The target is a bacterial OB-fold domain-containing protein from Endozoicomonas.

Target sequence, which may be one domain of the protein: MNKTLTAFLAASTIALTTGNAFAEYTGPGSTPKISDVASINKNPIDDTQVELTGYLTKKIDKETYLFSDGKDSIQVEIDSEDLPHVSINEKTQVKISGEVEAGSFETTEIEVEKISII

Starting nanobody, numbered sequentially along the chain: QWQLVESGGGLVQAGGSLRLSCTASGFTFPILLIGWYRQTAGNEREWVAFIINNGNTYYADSVKGRFTISRDNAKNTVYLQMNSLKPEDTAVYYCAADTLEEVSDDVNDPAYWGQGTPVTVSS

Computed backbone of the complex, before any changes:
Amino acid sequence: MNKTLTAFLAASTIALTTGNAFAEYTGPGSTPKISDVASINKNPIDDTQVELTGYLTKKIDKETYLFSDGKDSIQVEIDSEDLPHVSINEKTQVKISGEVEAGSFETTEIEVEKISII
Amino acid sequence: QWQLVESGGGLVQAGGSLRLSCTASGFTFPILLIGWYRQTAGNEREWVAFIINNGNTYYADSVKGRFTISRDNAKNTVYLQMNSLKPEDTAVYYCAADTLEEVSDDVNDPAYWGQGTPVTVSS
């Protein structure tokens, strides 16, 4: 196998703690988030952080949805336990954040880490 | 006014091939999803294959490896190449789409529908 991973990352790993939902730090040292679907589709880079506003336009499988920000669309994965505790549908505006999952032989998608209704 | 116009249906023997075309026109909002759906006698419509605007394609398990969806943006046309046809593929095939203005959360029931093109596969 290759050792090319090197990720540089630098990205701080945010420790996931149950029950805490504080706003993320966005000051110096933070990684900028991509905020439009077209930019992701044009140059998908694995593990890129995203924060998008738009609509879950269609559910295509148990945890798989299509998402649109009004100009472009992309596949997203949302674990059932992460969905809002109220009903949502294709007309509910949401904000999603997470990271791009891309690679050879894979459909580009977003692994959603948080979703909230706006 | 918007239109989805299908063509290419007909009668074919099992093992044969057909190519369906769907031309979209008159939509004032971006098409987010467009594809092919079919209805066999006595059953509800079900999705067959669709493509979203970033180019990703999706196929129902029953047609994977036999059917190919493609798009020609210059002609606003979506094609379904159907190979290795079986009698079970006999259905009315519809072009259908969702747009930014109107979507449906049901994968089998997009917001906009063509009138359908019948396909009969004889054994």

All structures and binding outcomes here are computed, not measured.

What does Ser104Trp do in the nanobody's CDR3 loop? This mutation is predicted to be damaging. Ser104 hydrogen bonds through its backbone to the target's Lys58, and with tryptophan there the nanobody cannot be placed reliably on the target. Tryptophan has the same backbone atoms, so its bulk may be disturbing the loop shape that presents them.

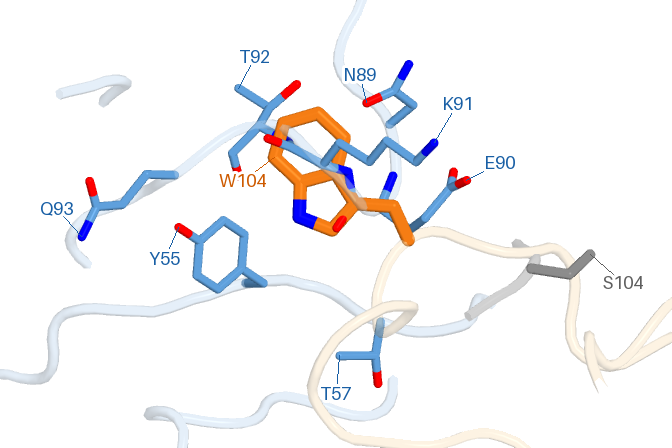
Ser104Trp overlaid on the parent pose, with the old side chain in gray, the new one in orange, and target residues including Thr57, Asn89 and Glu90 in blue. Each close-up shows one of several predicted models, with close polar atoms joined by dashes; the text follows the consensus of the predictions, so the two can differ.

How does Asp98Asn, also in CDR3, fare? It too is predicted to be damaging. Asp98 forms a salt bridge with the target's Lys58, and the variant has no dependable binding pose. Asparagine is nearly the same size as aspartate but neutral, which suggests that the negative charge is what matters.

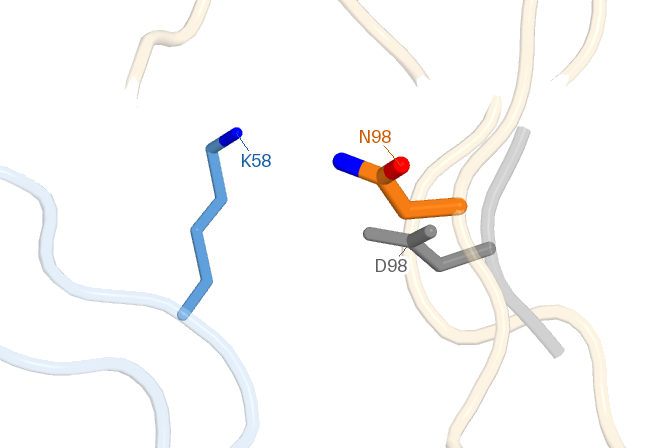
Asp98Asn beside the target's Lys58.

What about Asn54His, over in CDR2? The prediction is that it is damaging. Asn54 rests against the target's Asn41 and hydrogen bonds to it, whereas the histidine variant yields no convincing complex. Histidine can form hydrogen bonds too, but its ring may not fit where the small amide does.

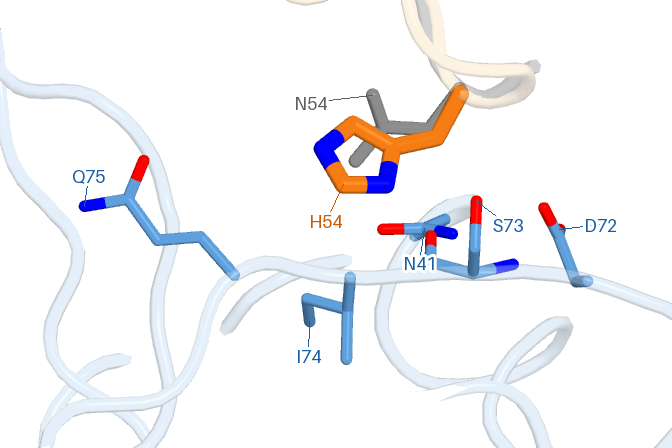
Asn54His overlaid on the parent pose, near target residues Asn41, Asp72 and Ser73.

What comes of Asn56Asp in the same loop? This mutation is predicted to be advantageous, and it joins the parent sequence, the best design so far and the base for the next round. Asn56 lies against the target's Thr107, while the aspartate only grazes Thr107 and Thr108. The nanobody's Asn53 also loses a hydrogen bond to the target's Asp72. These contacts do not explain the gain.

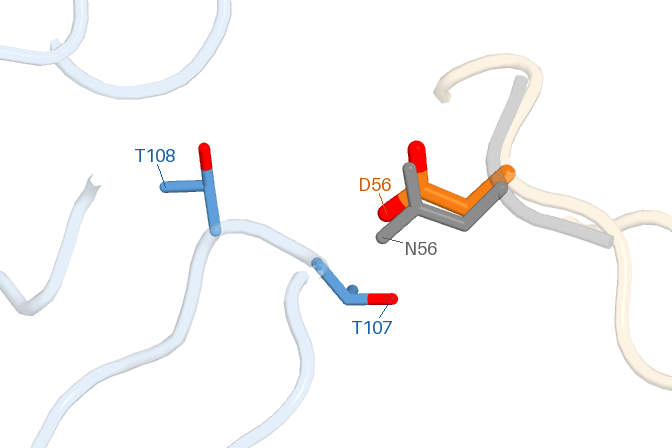
Asn56Asp with target residues Thr107 and Thr108.

How does CDR3 respond to Ser104Tyr? The change is predicted to be severely damaging. The parent's backbone hydrogen bond from Ser104 to the target's Lys58 gives way to a complex too uncertain to interpret. Together with the tryptophan result, this suggests that the position is a poor home for large aromatic rings.

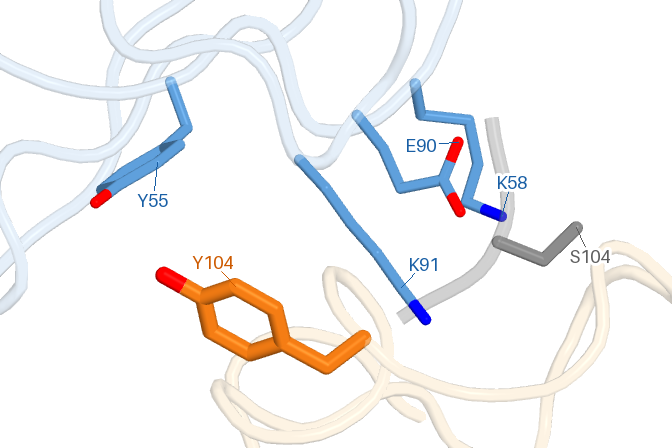
Ser104Tyr overlaid on the parent pose, near target residues Tyr55, Lys58, Glu90 and Lys91.

What is the effect of Asn54Met in CDR2? A strongly damaging one is predicted. In the current parent, Asn54 touches the target's Asn41 and Ser73, hydrogen bonding to the former and to the backbone of the latter. No reliable pose emerges with methionine, perhaps because its longer, nonpolar side chain cannot stand in for an amide among these polar groups.

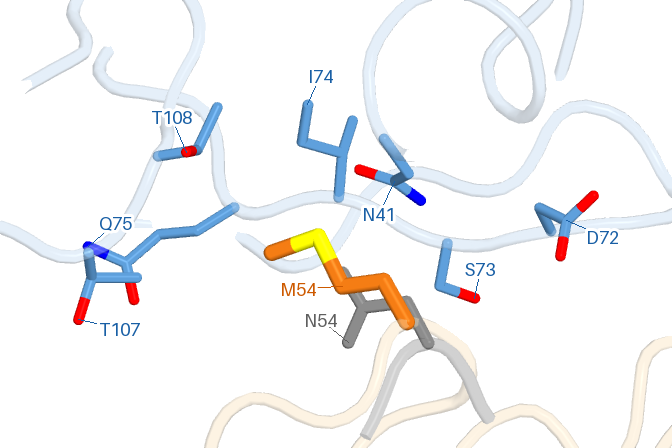
Asn54Met with target residues including Asn41, Asp72, Ser73 and Gln75.

Where does Ser104Gly leave the design? It is predicted to be damaging. The backbone hydrogen bond to the target's Lys58 fades to a glancing touch. Other contacts go too: the nanobody's Ile52, Asp105 and Val107 no longer sit against the target's Ser73, Glu90 and Lys58, respectively. Glycine makes a backbone more flexible, so serine may be helping to hold CDR3 in shape.

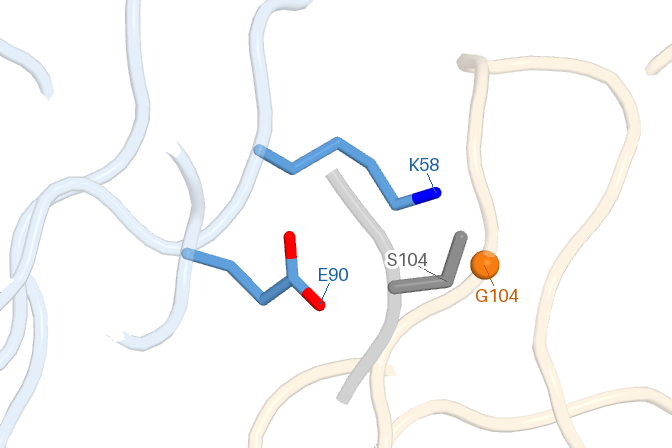
Ser104Gly beside target residues Lys58 and Glu90.

What happens with Val107Pro, further along CDR3? This one is predicted to be highly damaging. Val107 nestles against the target's Lys58 and Ile60, and the proline variant has no trustworthy placement. Proline restricts the backbone and removes its amide hydrogen, so it may distort the loop as well as alter the packing.

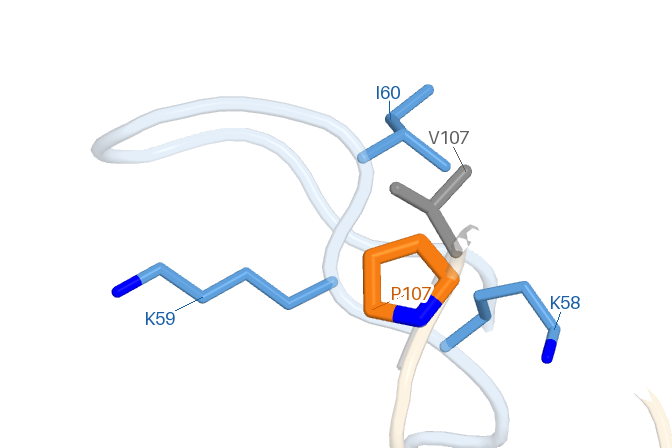
Val107Pro overlaid on the parent pose, near target residues Lys58, Lys59 and Ile60.

How does Tyr58His in the nanobody's CDR2 turn out? It is predicted to be very damaging. Tyr58 leans on the target's Ile60 and hydrogen bonds to its Gln75, but with histidine the binding pose becomes uncertain. A smaller, more polar ring is plausibly a poorer partner for the hydrophobic isoleucine.

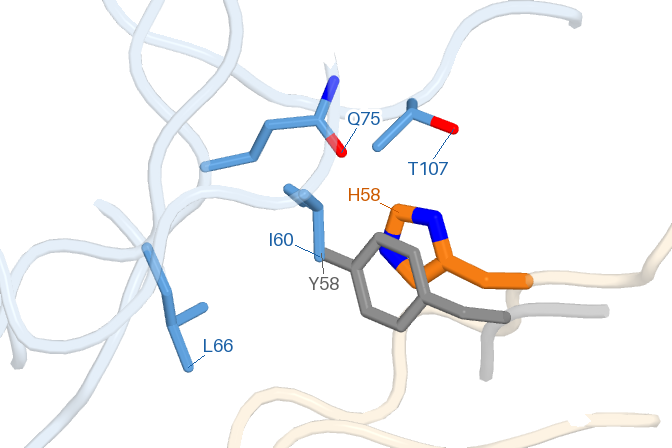
Tyr58His with target residues Ile60, Leu66, Gln75 and Thr107.

And Asn54Val? The mutation is predicted to be severely damaging, leaving no credible complex. Valine's branched hydrocarbon side chain cannot reproduce asparagine's hydrogen bonds to the target's Asn41 and the Ser73 backbone. With histidine and methionine also losing ground, the site appears to prefer a compact polar amide.

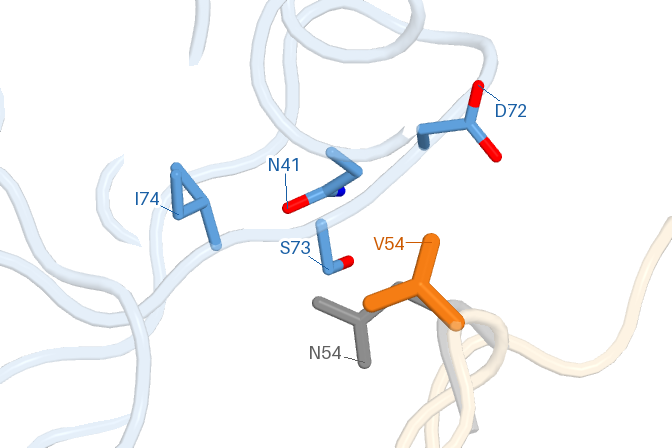
Asn54Val with target residues Asn41, Asp72, Ser73 and Ile74.

What does Asn53Asp do next door? It is predicted to be advantageous and is carried into the parent sequence alongside Asn56Asp. Like asparagine, the aspartate touches the target's Asp72 and hydrogen bonds to both the side chain and backbone of Ser73. It now also packs against Ser73, while the nanobody's Ile52 stops doing so. A carboxylate may accept those hydrogen bonds more strongly, although the gain is hard to anticipate with the negatively charged Asp72 so close.

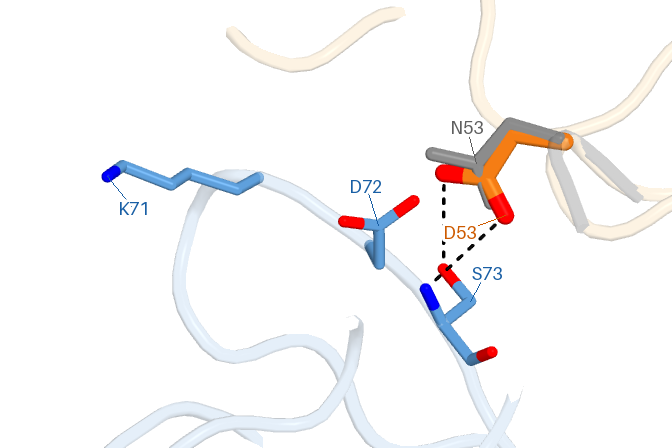
Asn53Asp with target residues Lys71, Asp72 and Ser73.

How does Val107Tyr play out in CDR3? The predicted effect is strongly damaging. Val107 contacts the target's Lys58 in this parent, and the tyrosine variant cannot be positioned with confidence. Since both proline and tyrosine do badly, the position may need a modest hydrophobic side chain on an ordinary backbone.

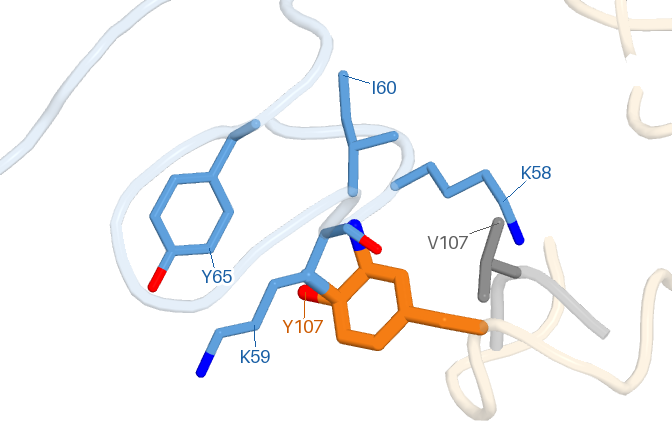
Val107Tyr with target residues Lys58, Lys59, Ile60 and Tyr65.

What follows from Asp105Leu, in the middle of CDR3? This mutation is predicted to be highly advantageous, and it enters the parent sequence. Asp105 sits against the target's Glu90, putting negative charges side by side. Leucine instead settles against the target's Leu56, Thr57, Lys58 and Lys59 on a strand, and Asn89 and Glu90 on a loop. Its backbone also hydrogen bonds to Glu90 and to the backbone of Lys59.

The likely explanation is that removing the repulsion and adding a nonpolar side chain lets CDR3 fit more closely, so that the main chains can pair. Elsewhere, the nanobody's Asn54 loses its hydrogen bond to the target's Asn41, so that particular bond seems dispensable.

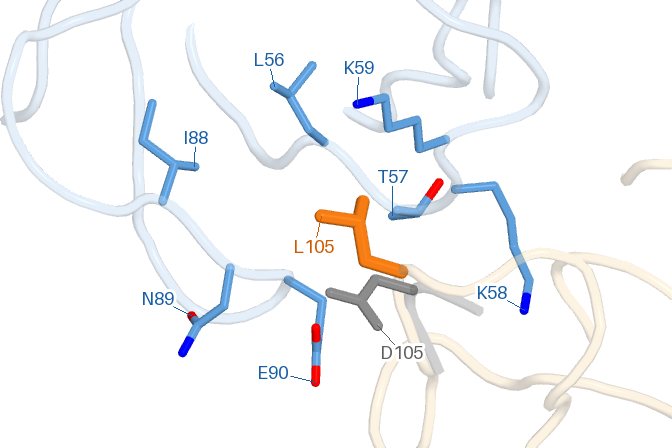
Asp105Leu with target residues Leu56 through Lys59 and Ile88 through Glu90.

What about Val103Ser in the same loop? It is predicted to be tolerated, with essentially no change, and the parent sequence keeps valine. Val103 lies against the target's Thr57 and Glu90, which serine hardly reaches. That packing apparently contributes little, a reminder that a visible contact need not be an important one.

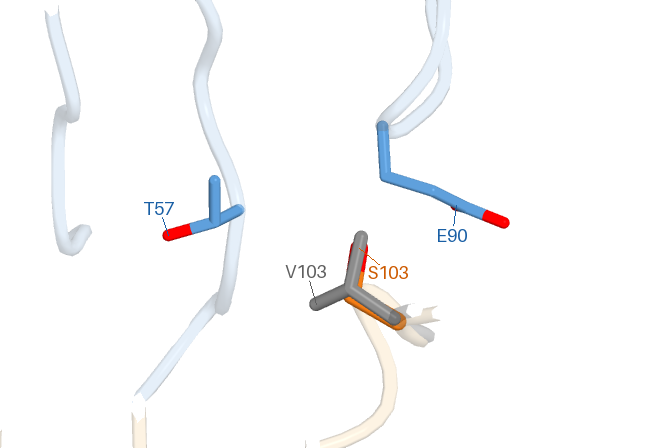
Val103Ser beside target residues Thr57 and Glu90.

How does the design take Asp98Arg? The swap is predicted to be severely damaging. It replaces the salt bridge partner of the target's Lys58 with a longer, positively charged residue, and no reliable pose remains. Neutral asparagine was also unfavorable here, so both results point to a need for negative charge opposite this lysine.

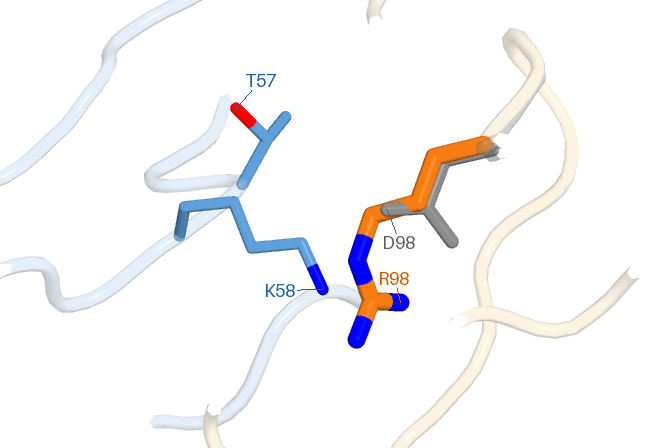
Asp98Arg overlaid on the parent pose, near target residues Thr57 and Lys58.

What does Tyr58Phe change in CDR2? It is predicted to be tolerated, about level with the parent sequence, which retains tyrosine. Phenylalanine gives up the hydrogen bond to the target's Gln75 but preserves the packing against Ile60 and Leu66. The hydrophobic ring therefore seems to matter more than the hydroxyl, which also fits the poor result with histidine.

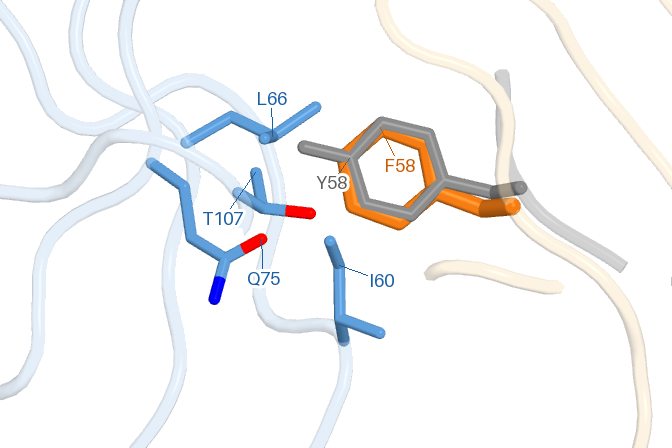
Tyr58Phe with target residues Ile60, Leu66, Gln75 and Thr107.

What is the result of Asp106Trp in CDR3? It is predicted to be very damaging. Asp106 uses its backbone to hydrogen bond to the target's Lys58, and the tryptophan variant lacks a dependable pose. That contact alone does not explain a side chain preference, though a change in loop shape is possible.

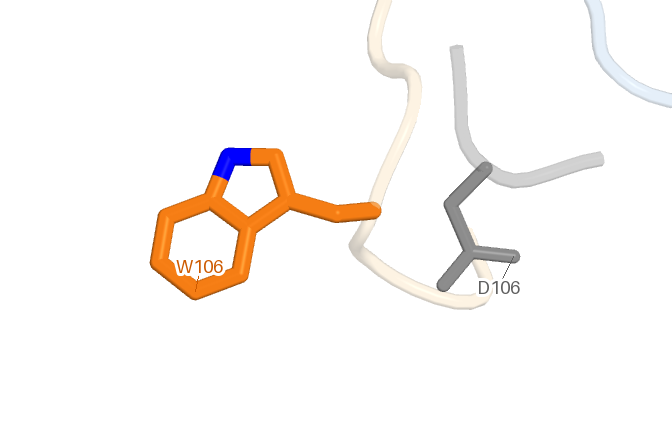
Asp106Trp overlaid on the parent pose, with no target residue close enough to be drawn.

The best design across these rounds is Asn53Asp + Asn56Asp + Asp105Leu. Together these mutations are predicted to be highly advantageous relative to the starting nanobody, and the interface is modelled with confidence.

Final sequence: QWQLVESGGGLVQAGGSLRLSCTASGFTFPILLIGWYRQTAGNEREWVAFIIDNGDTYYADSVKGRFTISRDNAKNTVYLQMNSLKPEDTAVYYCAADTLEEVSLDVNDPAYWGQGTPVTVSS

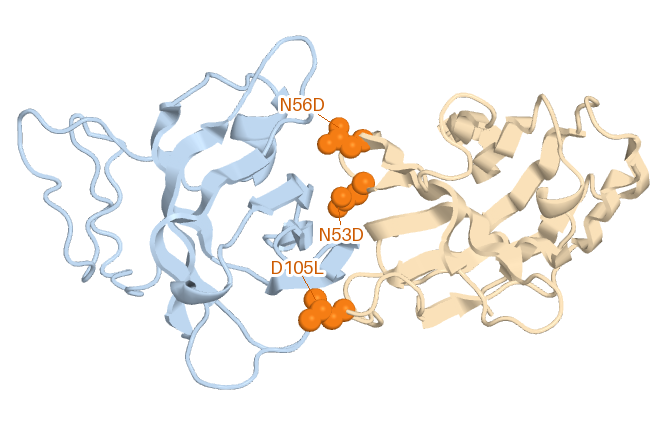
The whole final complex, with the target in pale blue, the nanobody in pale orange and the mutated side chains as orange spheres.

So what does this target want from a binder? The predictions favor a CDR3 gathered around the target's Lys58, with the nanobody's Asp98 supplying a negative charge, Ser104 and Asp106 offering backbone hydrogen bonds, and Val107 providing compact hydrophobic packing. At binder position 105, they strongly favor leucine over an acid next to the target's Glu90. Position 103 is more forgiving and accepts serine. The nanobody's Leu32, Leu33, Phe50, Ile52 and Leu100 add packing, but their importance is untested.

In CDR2, the predictions favor small polar side chains, Asp53 and Asn54, facing the target's Ser73, and a tyrosine or phenylalanine at binder position 58 over the target's Ile60 and Leu66. Aspartate is preferred to asparagine at binder position 56, for reasons that remain unclear. The changes to avoid in the binder are neutralizing or reversing the charge at 98, placing large aromatics at 104, 106 or 107, introducing glycine at 104 or proline at 107, putting histidine at 58, and trading the amide at 54 for a ring or a nonpolar side chain.